A surface that mixes acidic and basic side chains with exposed backbone and small hydrophobic groups poses an awkward problem: a partner that complements one feature must also tolerate its neighbours. Here such a surface, formed by helices and loops of 50S ribosomal protein L17 from a Hydrogenedentes bacterium, was the target of an antibody Fv.

Target sequence: MKHRIKHRKLNRLVRERKALMKGLAIRLIEKGRVRTTVARAKELRKFVEPLVTRAKVDTVANRRLVASRLPHKPSVRKLFEDYGAKRFSDRPGGYLRVIKISGFRTGDAARMAEVRWSDRRPGASSRG

Starting antibody: VH: EVQLQQSGPELVKPGASVKISCKASGYTFTNYHMNWVKQSHGKNLEWIGLINTYNDRIRYNQKFKGKATLTVDKSSRTAYMELLSLTSEDSAVYYCARSLNIASGFLVWGAGTTVTVSS VL: DIQMTQTTSSLSASLGDRVTISCRASQDIRKYLHWYQQKPDGTVNLLIFYANQLKSGVPSRFSGSGSGTDYSLTISNLEQEDIATYFCQQSNSSPYTFGGGTKLEIK

Predicted structure:
Amino acid sequence: MKHRIKHRKLNRLVRERKALMKGLAIRLIEKGRVRTTVARAKELRKFVEPLVTRAKVDTVANRRLVASRLPHKPSVRKLFEDYGAKRFSDRPGGYLRVIKISGFRTGDAARMAEVRWSDRRPGASSRG
Amino acid sequence: EVQLQQSGPELVKPGASVKISCKASGYTFTNYHMNWVKQSHGKNLEWIGLINTYNDRIRYNQKFKGKATLTVDKSSRTAYMELLSLTSEDSAVYYCARSLNIASGFLVWGAGTTVTVSS
Amino acid sequence: DIQMTQTTSSLSASLGDRVTISCRASQDIRKYLHWYQQKPDGTVNLLIFYANQLKSGVPSRFSGSGSGTDYSLTISNLEQEDIATYFCQQSNSSPYTFGGGTKLEIK
């Protein structure tokens, strides 16, 4: 009984962590940035960056794959139609920055970070 | 149907400049990059650079900075490459080629423009 | 610059043969690797993009494989129309460099 209970608790934590990553990803895609702990920010980057790369090859199979990882139609559409096709069309990887910020979460002192898209800088411009 | 129509062959003298064109049709011009590629006497292909017509950013192969100038006229859907201070080493076939993103390759190529530099 | 090496510059094969053309990058190119066919008249066609994605309209006897630094193009059941020079190209890092080409002839 104890081994089954411990095993079920671990499975619940895995599902909750996946749901957290999906929610953070949706916020990142919608708002352009999201604040979370450094550990979650690094995990979010590992979750989202492969989806941007996959979105560069726009096929039914790839849309299905991305939608299975991120079940949010507006976000999937934006990944394929904007990020893969336009915004990151000439960048092979490194789409996200994790910027450590001052301040800690109450209770566990986890350091906070902001995750944002790496293609924008204040005041930056390209010249032709 | 998607087409890239390049200007005709050029015979030019050393020291001169030449401007070759690539007119696009059959697609939304501003959704794609226009690339330029050099091929000398059937030798290796060399990427010269691209212009991203979505955000107007230009990238050059460092080897061709100062030699090639890339421009685009969005209203006529035409890309241009100007080659400066021509030498015999510039004698080649020059291709324009369209790409969507770096994962898609150069999907559509022009037929090429032969540039011959002779005294 | 990333150097792309096709060690075989010329290859002779018979109709119906299976041939494999190799391409090696000087560093990891993360599957940003494309294969082009240049016909004798100079016409250039994309065959394979992103290492293993077959371009629409290209015969299924063409296939691509590889990852990291080592990539290959395979042509099964070689046909007369396959007489061409085959180039690989990387797009992982600017400048987007090409291999030296492999000329395929039918004996």

All structures, and all gains and losses in binding, were computed rather than measured. A script chose the mutations and applied them to the best sequence so far, called the working design. HC and LC mark the antibody's heavy and light chains, and residues without either label belong to the target. Numbering is sequential along each chain and follows no antibody convention.

The first design carried LC p.Phe49Leu, and its predicted binding outlook was far poorer. LC Phe49, a framework residue, had only grazed Val57, yet with leucine the antibody could not be placed reliably on the target. So faint a contact hardly explained the loss, although the ring may have supported nearby binding loops.

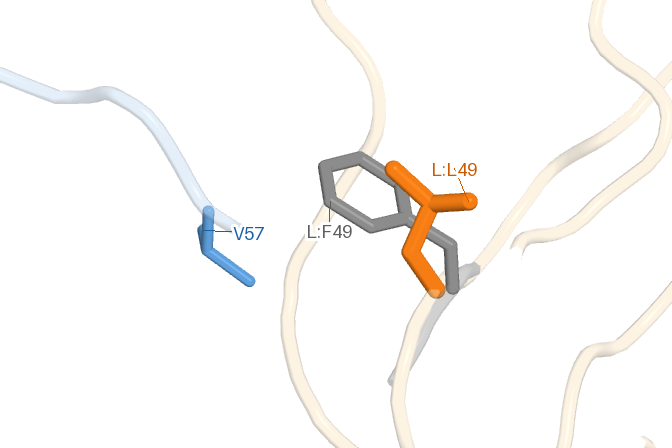
LC p.Phe49Leu is overlaid on the earlier pose beside Val57, with the old side chain gray, the new one orange and the target blue. Each close-up shows one of several predicted models, with close polar atoms joined by dashes; a bond that most other predictions lack is treated as absent in the text.

Given LC p.Tyr50Leu, the antibody was expected to bind much less well. The tyrosine, in CDR-L2, had rested against Val57, and no dependable complex emerged without it. Leucine is hydrophobic too, which suggested that the breadth of the ring mattered.

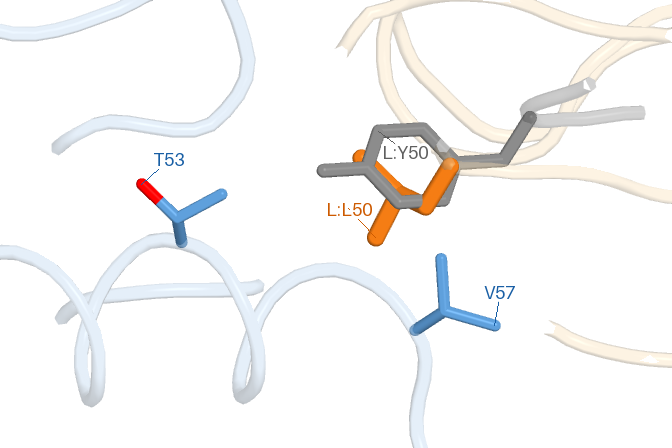
LC p.Tyr50Leu is shown with target Thr53 and Val57.

Combining HC p.Asn55Thr/p.Arg57Asn with LC p.Tyr96Lys sharply lowered predicted affinity. In CDR-H2, HC Arg57 had formed a salt bridge with Asp90, while HC Asn55 had no steady partner; LC Tyr96, in CDR-L3, had just reached Asp90. Removing the bridging charge was a plausible cause, but the binding mode became uncertain and the mutations could not be judged separately.

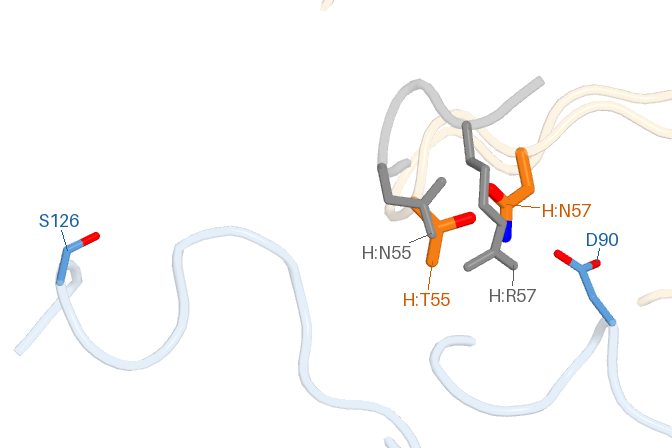
HC p.Asn55Thr/p.Arg57Asn is shown with target Asp90 and Ser126.

In the CDR-H3 variant HC p.Ser99Tyr/p.Leu100Arg/p.Ile102Met, the modelled hold on the target was far stronger, and this became the working design. HC Leu100 had merely brushed Ala85 and Ser89. The arginine formed a salt bridge with Asp58, hydrogen-bonded to the Phe80 backbone and lay against Ala85, despite the like charge of Arg63 nearby. HC Met102 kept isoleucine's main-chain hydrogen bond with Ser89 and its packing against Asp90, Arg91 and Pro92, and also reached Lys56. HC Tyr99 lightly touched Ser89 and Asp90, where serine had made no lasting contact.

The antibody also shifted. Hydrogen bonds appeared from HC Asn31 to Lys86, HC His33 to the Ala85 backbone and HC Asn52 to the Lys86 backbone, while HC His33 stopped packing against Ser89 and some LC contacts with Pro92 lapsed. Longer side chains probably reached polar groups previously out of range, but no single mutation could take the credit.

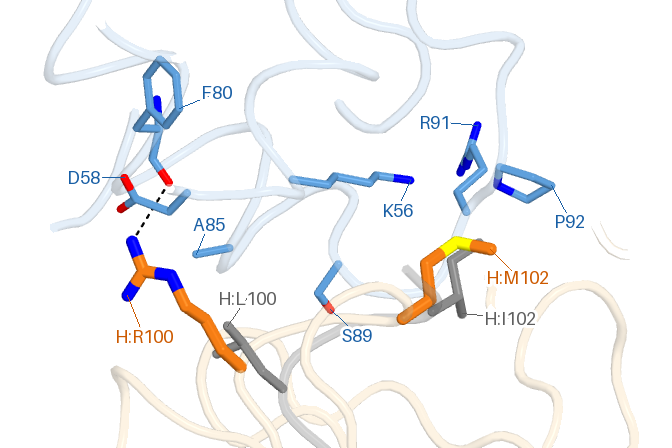
HC p.Leu100Arg/p.Ile102Met is shown amid target residues including Lys56, Asp58, Phe80 and Ser89.

For HC p.Tyr54Ile, the computed consequence was a large loss of binding. This CDR-H2 tyrosine had lain against Lys86 and Gly128 and hydrogen-bonded to the Arg127 backbone; isoleucine found no stable partner. The backbone bonds made by HC His33 and HC Asn52 also disappeared, and gains elsewhere, including a bond from HC Tyr99 to Asp90, apparently did not compensate.

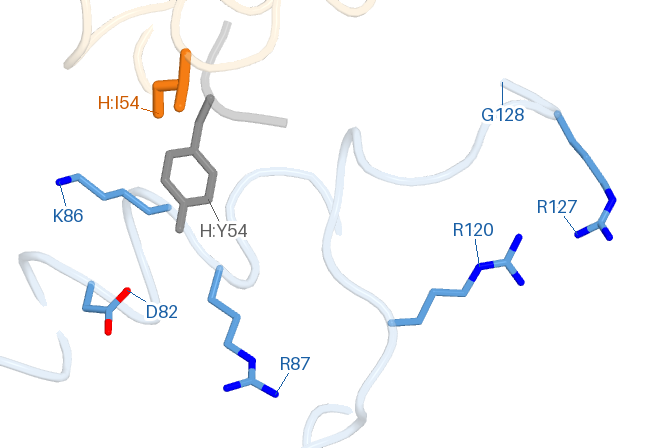
HC p.Tyr54Ile is shown amid target residues including Lys86, Arg127 and Gly128.

The forecast for HC p.Asn101Val was strongly negative. The CDR-H3 asparagine had hydrogen-bonded to the backbone of Lys56 and Gly84 while nestling against Lys56 and Ser89. Valine's side chain cannot form such bonds, which probably explained why no convincing complex was found.

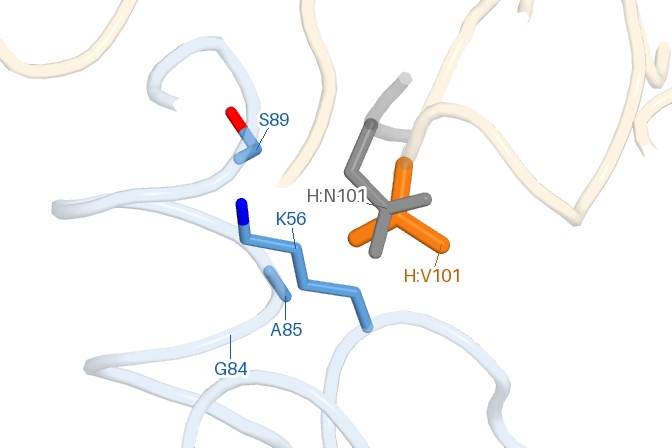
HC p.Asn101Val is shown with target Lys56, Gly84, Ala85 and Ser89.

With HC p.His33Asp/p.Tyr99Ser and LC p.Tyr96Arg, the antibody was predicted to bind far worse. HC His33, in CDR-H1, had bonded to the Ala85 backbone, whereas both tyrosines had only skimmed the target. Aspartate cannot ordinarily replace histidine as a hydrogen-bond donor, but with simultaneous changes and no trustworthy structure, the cause remained open.

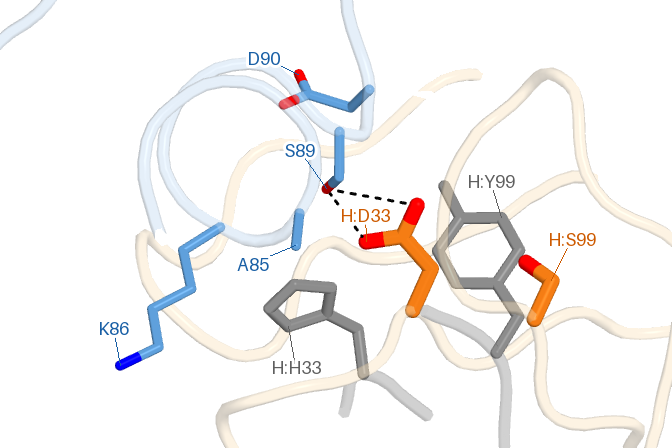
HC p.His33Asp/p.Tyr99Ser is shown with target Ala85, Lys86, Ser89 and Asp90.

HC p.Met102Thr lowered computed affinity. Threonine preserved the main-chain bond with Ser89 and hydrogen-bonded to Lys56, but no longer packed against Lys56 or Pro92. Bonds from HC Asn31, HC His33 and HC Asn52 to Ala85 or Lys86 were lost, while others formed to Asp90 and Pro92. A short polar group seemed to fill this space less well than methionine.

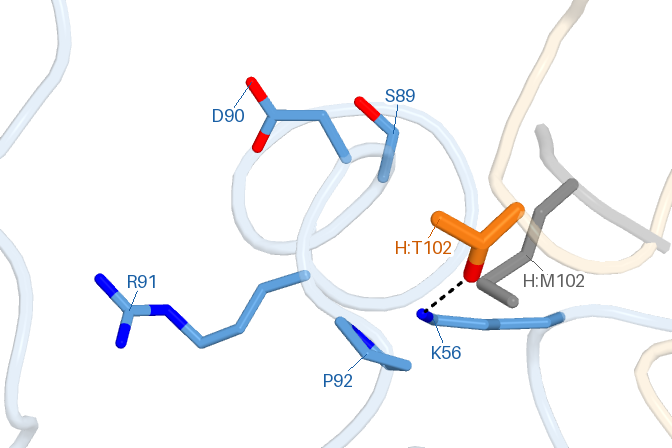
HC p.Met102Thr is shown with target Lys56 and Ser89 through Pro92.

In the HC p.Asn55Ala variant, predicted binding was weaker. The asparagine had made glancing contact with Lys86 and Arg87, which alanine did not sustain. HC Arg100 also ceased to lie near Arg63, so the contacts offered little explanation; the amide may have helped shape CDR-H2.

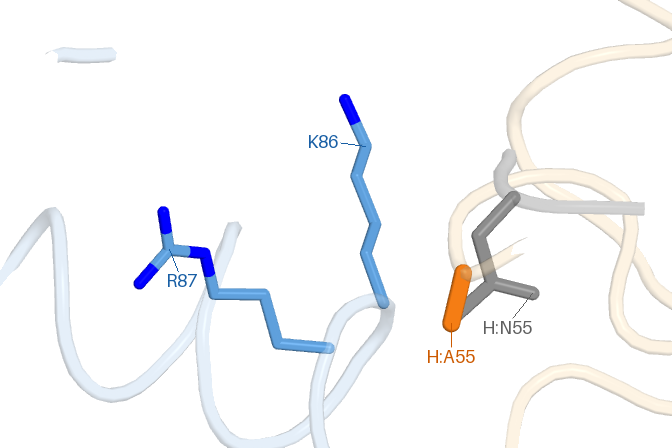
HC p.Asn55Ala is shown with target Lys86 and Arg87.

HC p.Leu50Met/p.Arg57His/p.Asn101Leu brought a large predicted loss in complex formation. In CDR-H2, HC Leu50 had packed against Asp90, and HC Arg57 had paired with that carboxylate while lying near Arg91. The new arrangement could not be resolved with confidence. Losing the HC Asn101 amide may have sufficed, given the valine result, though the other mutations could have contributed.

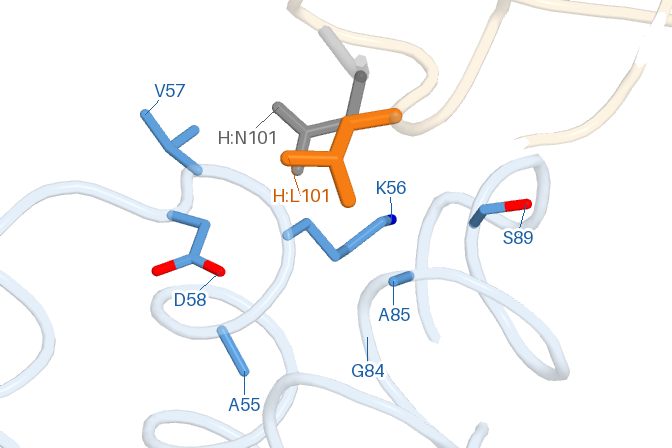
HC p.Asn101Leu is shown amid target residues including Lys56, Gly84 and Ser89.

For HC p.Tyr54Arg/p.Asn101Ser with LC p.Tyr96Met, the computed outlook was much worse. The design gave up the ring against Lys86, the amide bonded to Lys56 and Gly84, and a marginal contact with Asp90, and it adopted no reliable orientation. Both HC positions had already been sensitive to single mutations, so serine alone could not be blamed.

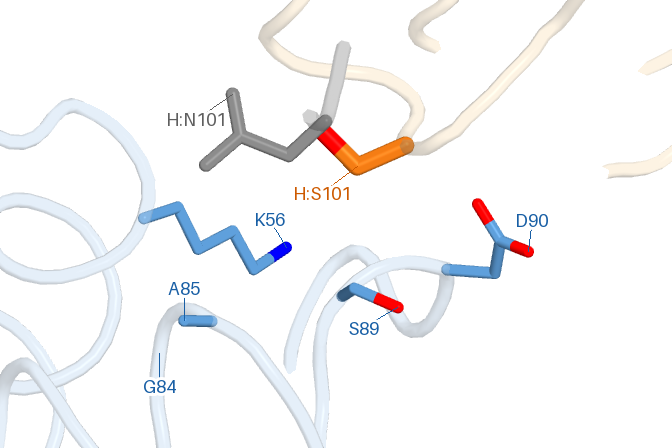
HC p.Asn101Ser is shown with target Lys56, Gly84, Ala85, Ser89 and Asp90.

Given HC p.Asn31Asp, the antibody was expected to bind better, and the mutation joined the working design. The hydrogen bond from this CDR-H1 position to Lys86 became a salt bridge. Aspartate is nearly the same shape as asparagine, so it presumably added electrostatic attraction without disturbing the fit.

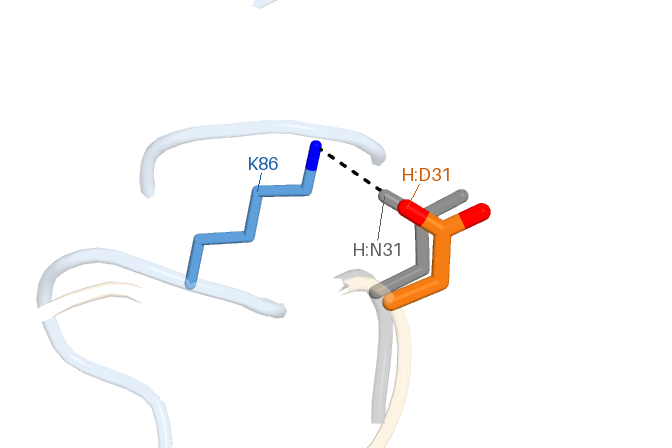
HC p.Asn31Asp is shown with target Lys86.

LC p.Gln53Asn left predicted affinity about the same and was not retained. The CDR-L2 glutamine had leaned on Thr59, whereas the shorter asparagine only grazed Val57 and Thr59. That packing apparently contributed little.

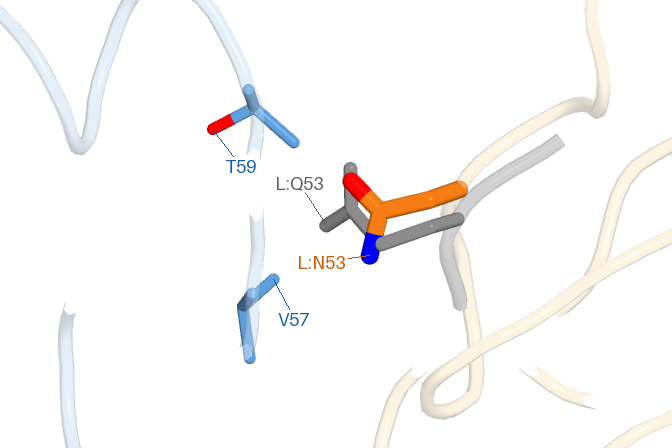
LC p.Gln53Asn is shown with target Val57 and Thr59.

In the HC p.Met102Tyr variant, the modelled grip was far weaker. Tyrosine nevertheless kept methionine's packing against Lys56, Asp90 and Pro92 and its main-chain bond with Ser89, and new contacts even appeared elsewhere. The contacts did not account for the result; the rigid, bulky ring may have strained the fit.

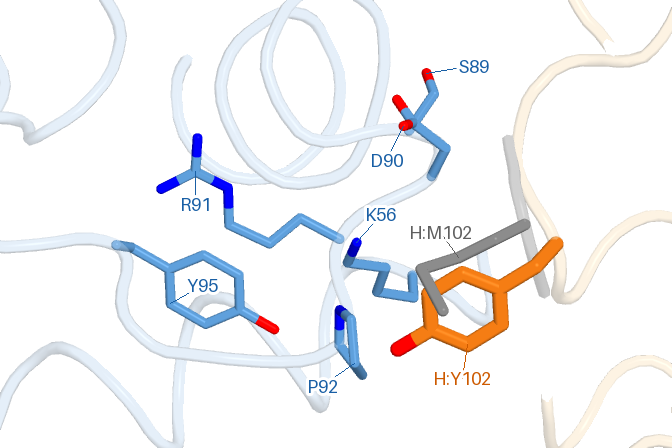
HC p.Met102Tyr is shown with target Lys56, Ser89 through Pro92, and Tyr95.

The computed consequence of HC p.Asp31Thr with LC p.Arg30Trp/p.Tyr96Trp was a severe loss of binding. Threonine removed the charge paired with Lys86, while tryptophans replaced CDR-L1 and CDR-L3 residues that had scarcely met Pro92 and Asp90, respectively. Lost attraction and added bulk were both possible causes, and there was no credible complex to distinguish them.

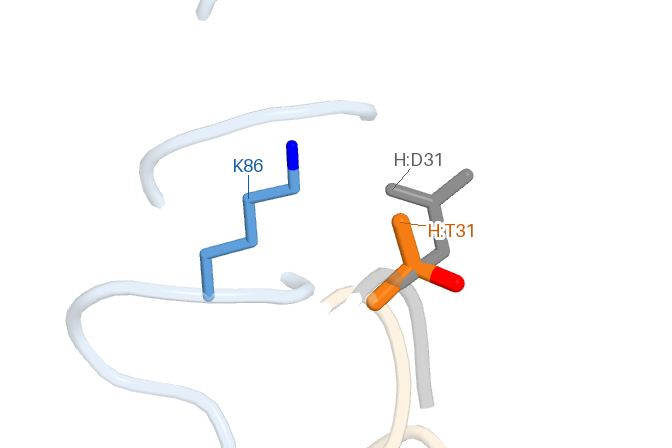
HC p.Asp31Thr is overlaid on the earlier pose beside target Lys86.

For LC p.Phe49Trp, the binding forecast was positive, and the mutation was carried forward. Phenylalanine had no persistent target contact in the working design, but tryptophan packed against Val57 and Thr59. Together with the earlier leucine result, this suggested that a large aromatic surface suited this framework position.

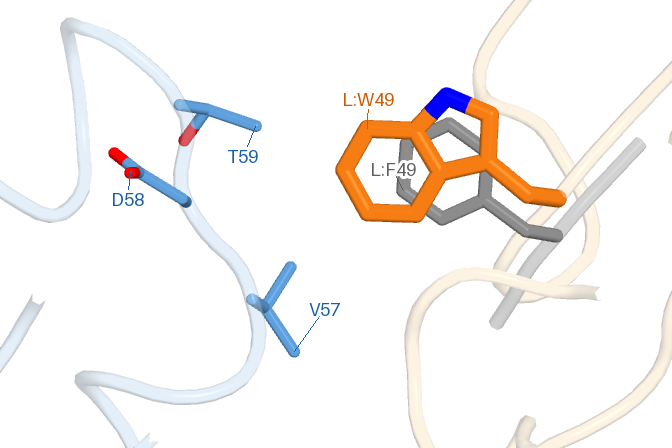
LC p.Phe49Trp is shown with target Val57, Asp58 and Thr59.

When this working design received LC p.Gln53Asn, it was predicted to bind much as before, and glutamine stayed. Either amide made only slight contact with Thr59, consistent with a peripheral role.

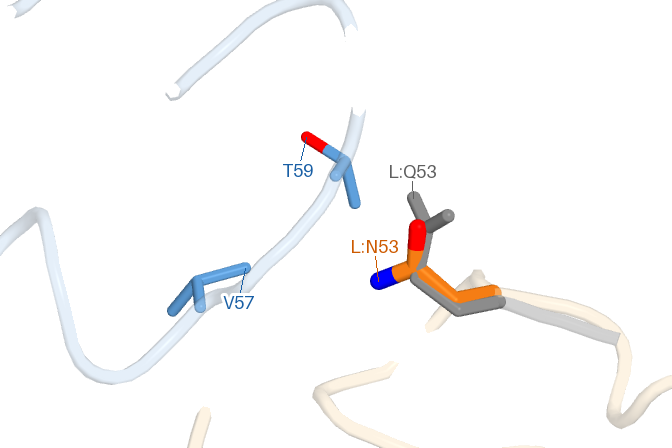
LC p.Gln53Asn is shown beside target Val57 and Thr59.

The best design overall combined HC p.Asn31Asp/p.Ser99Tyr/p.Leu100Arg/p.Ile102Met with LC p.Phe49Trp. Its interface was modelled with confidence, and it was predicted to bind far better than the starting antibody.

Final sequence: VH: EVQLQQSGPELVKPGASVKISCKASGYTFTDYHMNWVKQSHGKNLEWIGLINTYNDRIRYNQKFKGKATLTVDKSSRTAYMELLSLTSEDSAVYYCARYRNMASGFLVWGAGTTVTVSS VL: DIQMTQTTSSLSASLGDRVTISCRASQDIRKYLHWYQQKPDGTVNLLIWYANQLKSGVPSRFSGSGSGTDYSLTISNLEQEDIATYFCQQSNSSPYTFGGGTKLEIK

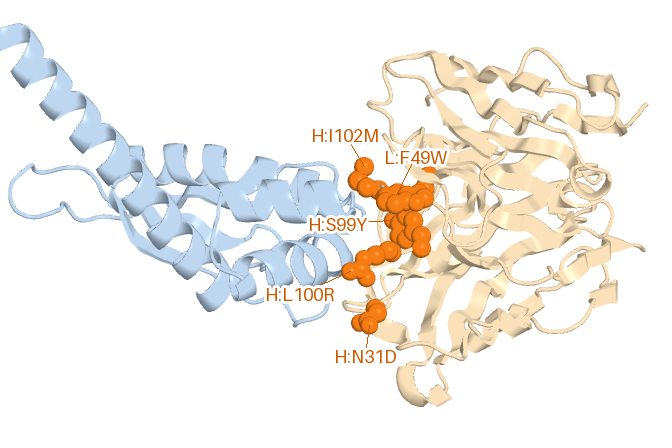
The final complex is shown with the target pale blue, the antibody pale orange and the side chains that differ from the start as orange spheres.

The predictions favored an interface centred on CDR-H3. It paired an amide at HC 101, bonded to the backbone of Lys56 and Gly84, with a flexible hydrophobic chain at HC 102, spread across Lys56 and Asp90 through Pro92. Arginine at HC 100 reached Asp58, although its benefit was never isolated. Around this centre, Lys86 was best met by a carboxylate at HC 31 and a tyrosine ring at HC 54, and the Val57 and Thr59 patch by broad aromatic groups, LC Trp49 and LC Tyr50. HC His33 and HC Asn52 supplied hydrogen bonds to Ser89 and nearby backbone, while HC Leu50 and HC Arg59 engaged Asp90, though none of these was varied alone.

The predictions argued against exchanging those aromatic rings for branched aliphatic chains, removing the amide at HC 101 or HC 55, or placing a short polar group or a bulky ring at HC 102. Every design that altered LC Tyr96 also fared badly, but always alongside other mutations. Shortening the amide at LC 53 made little predicted difference.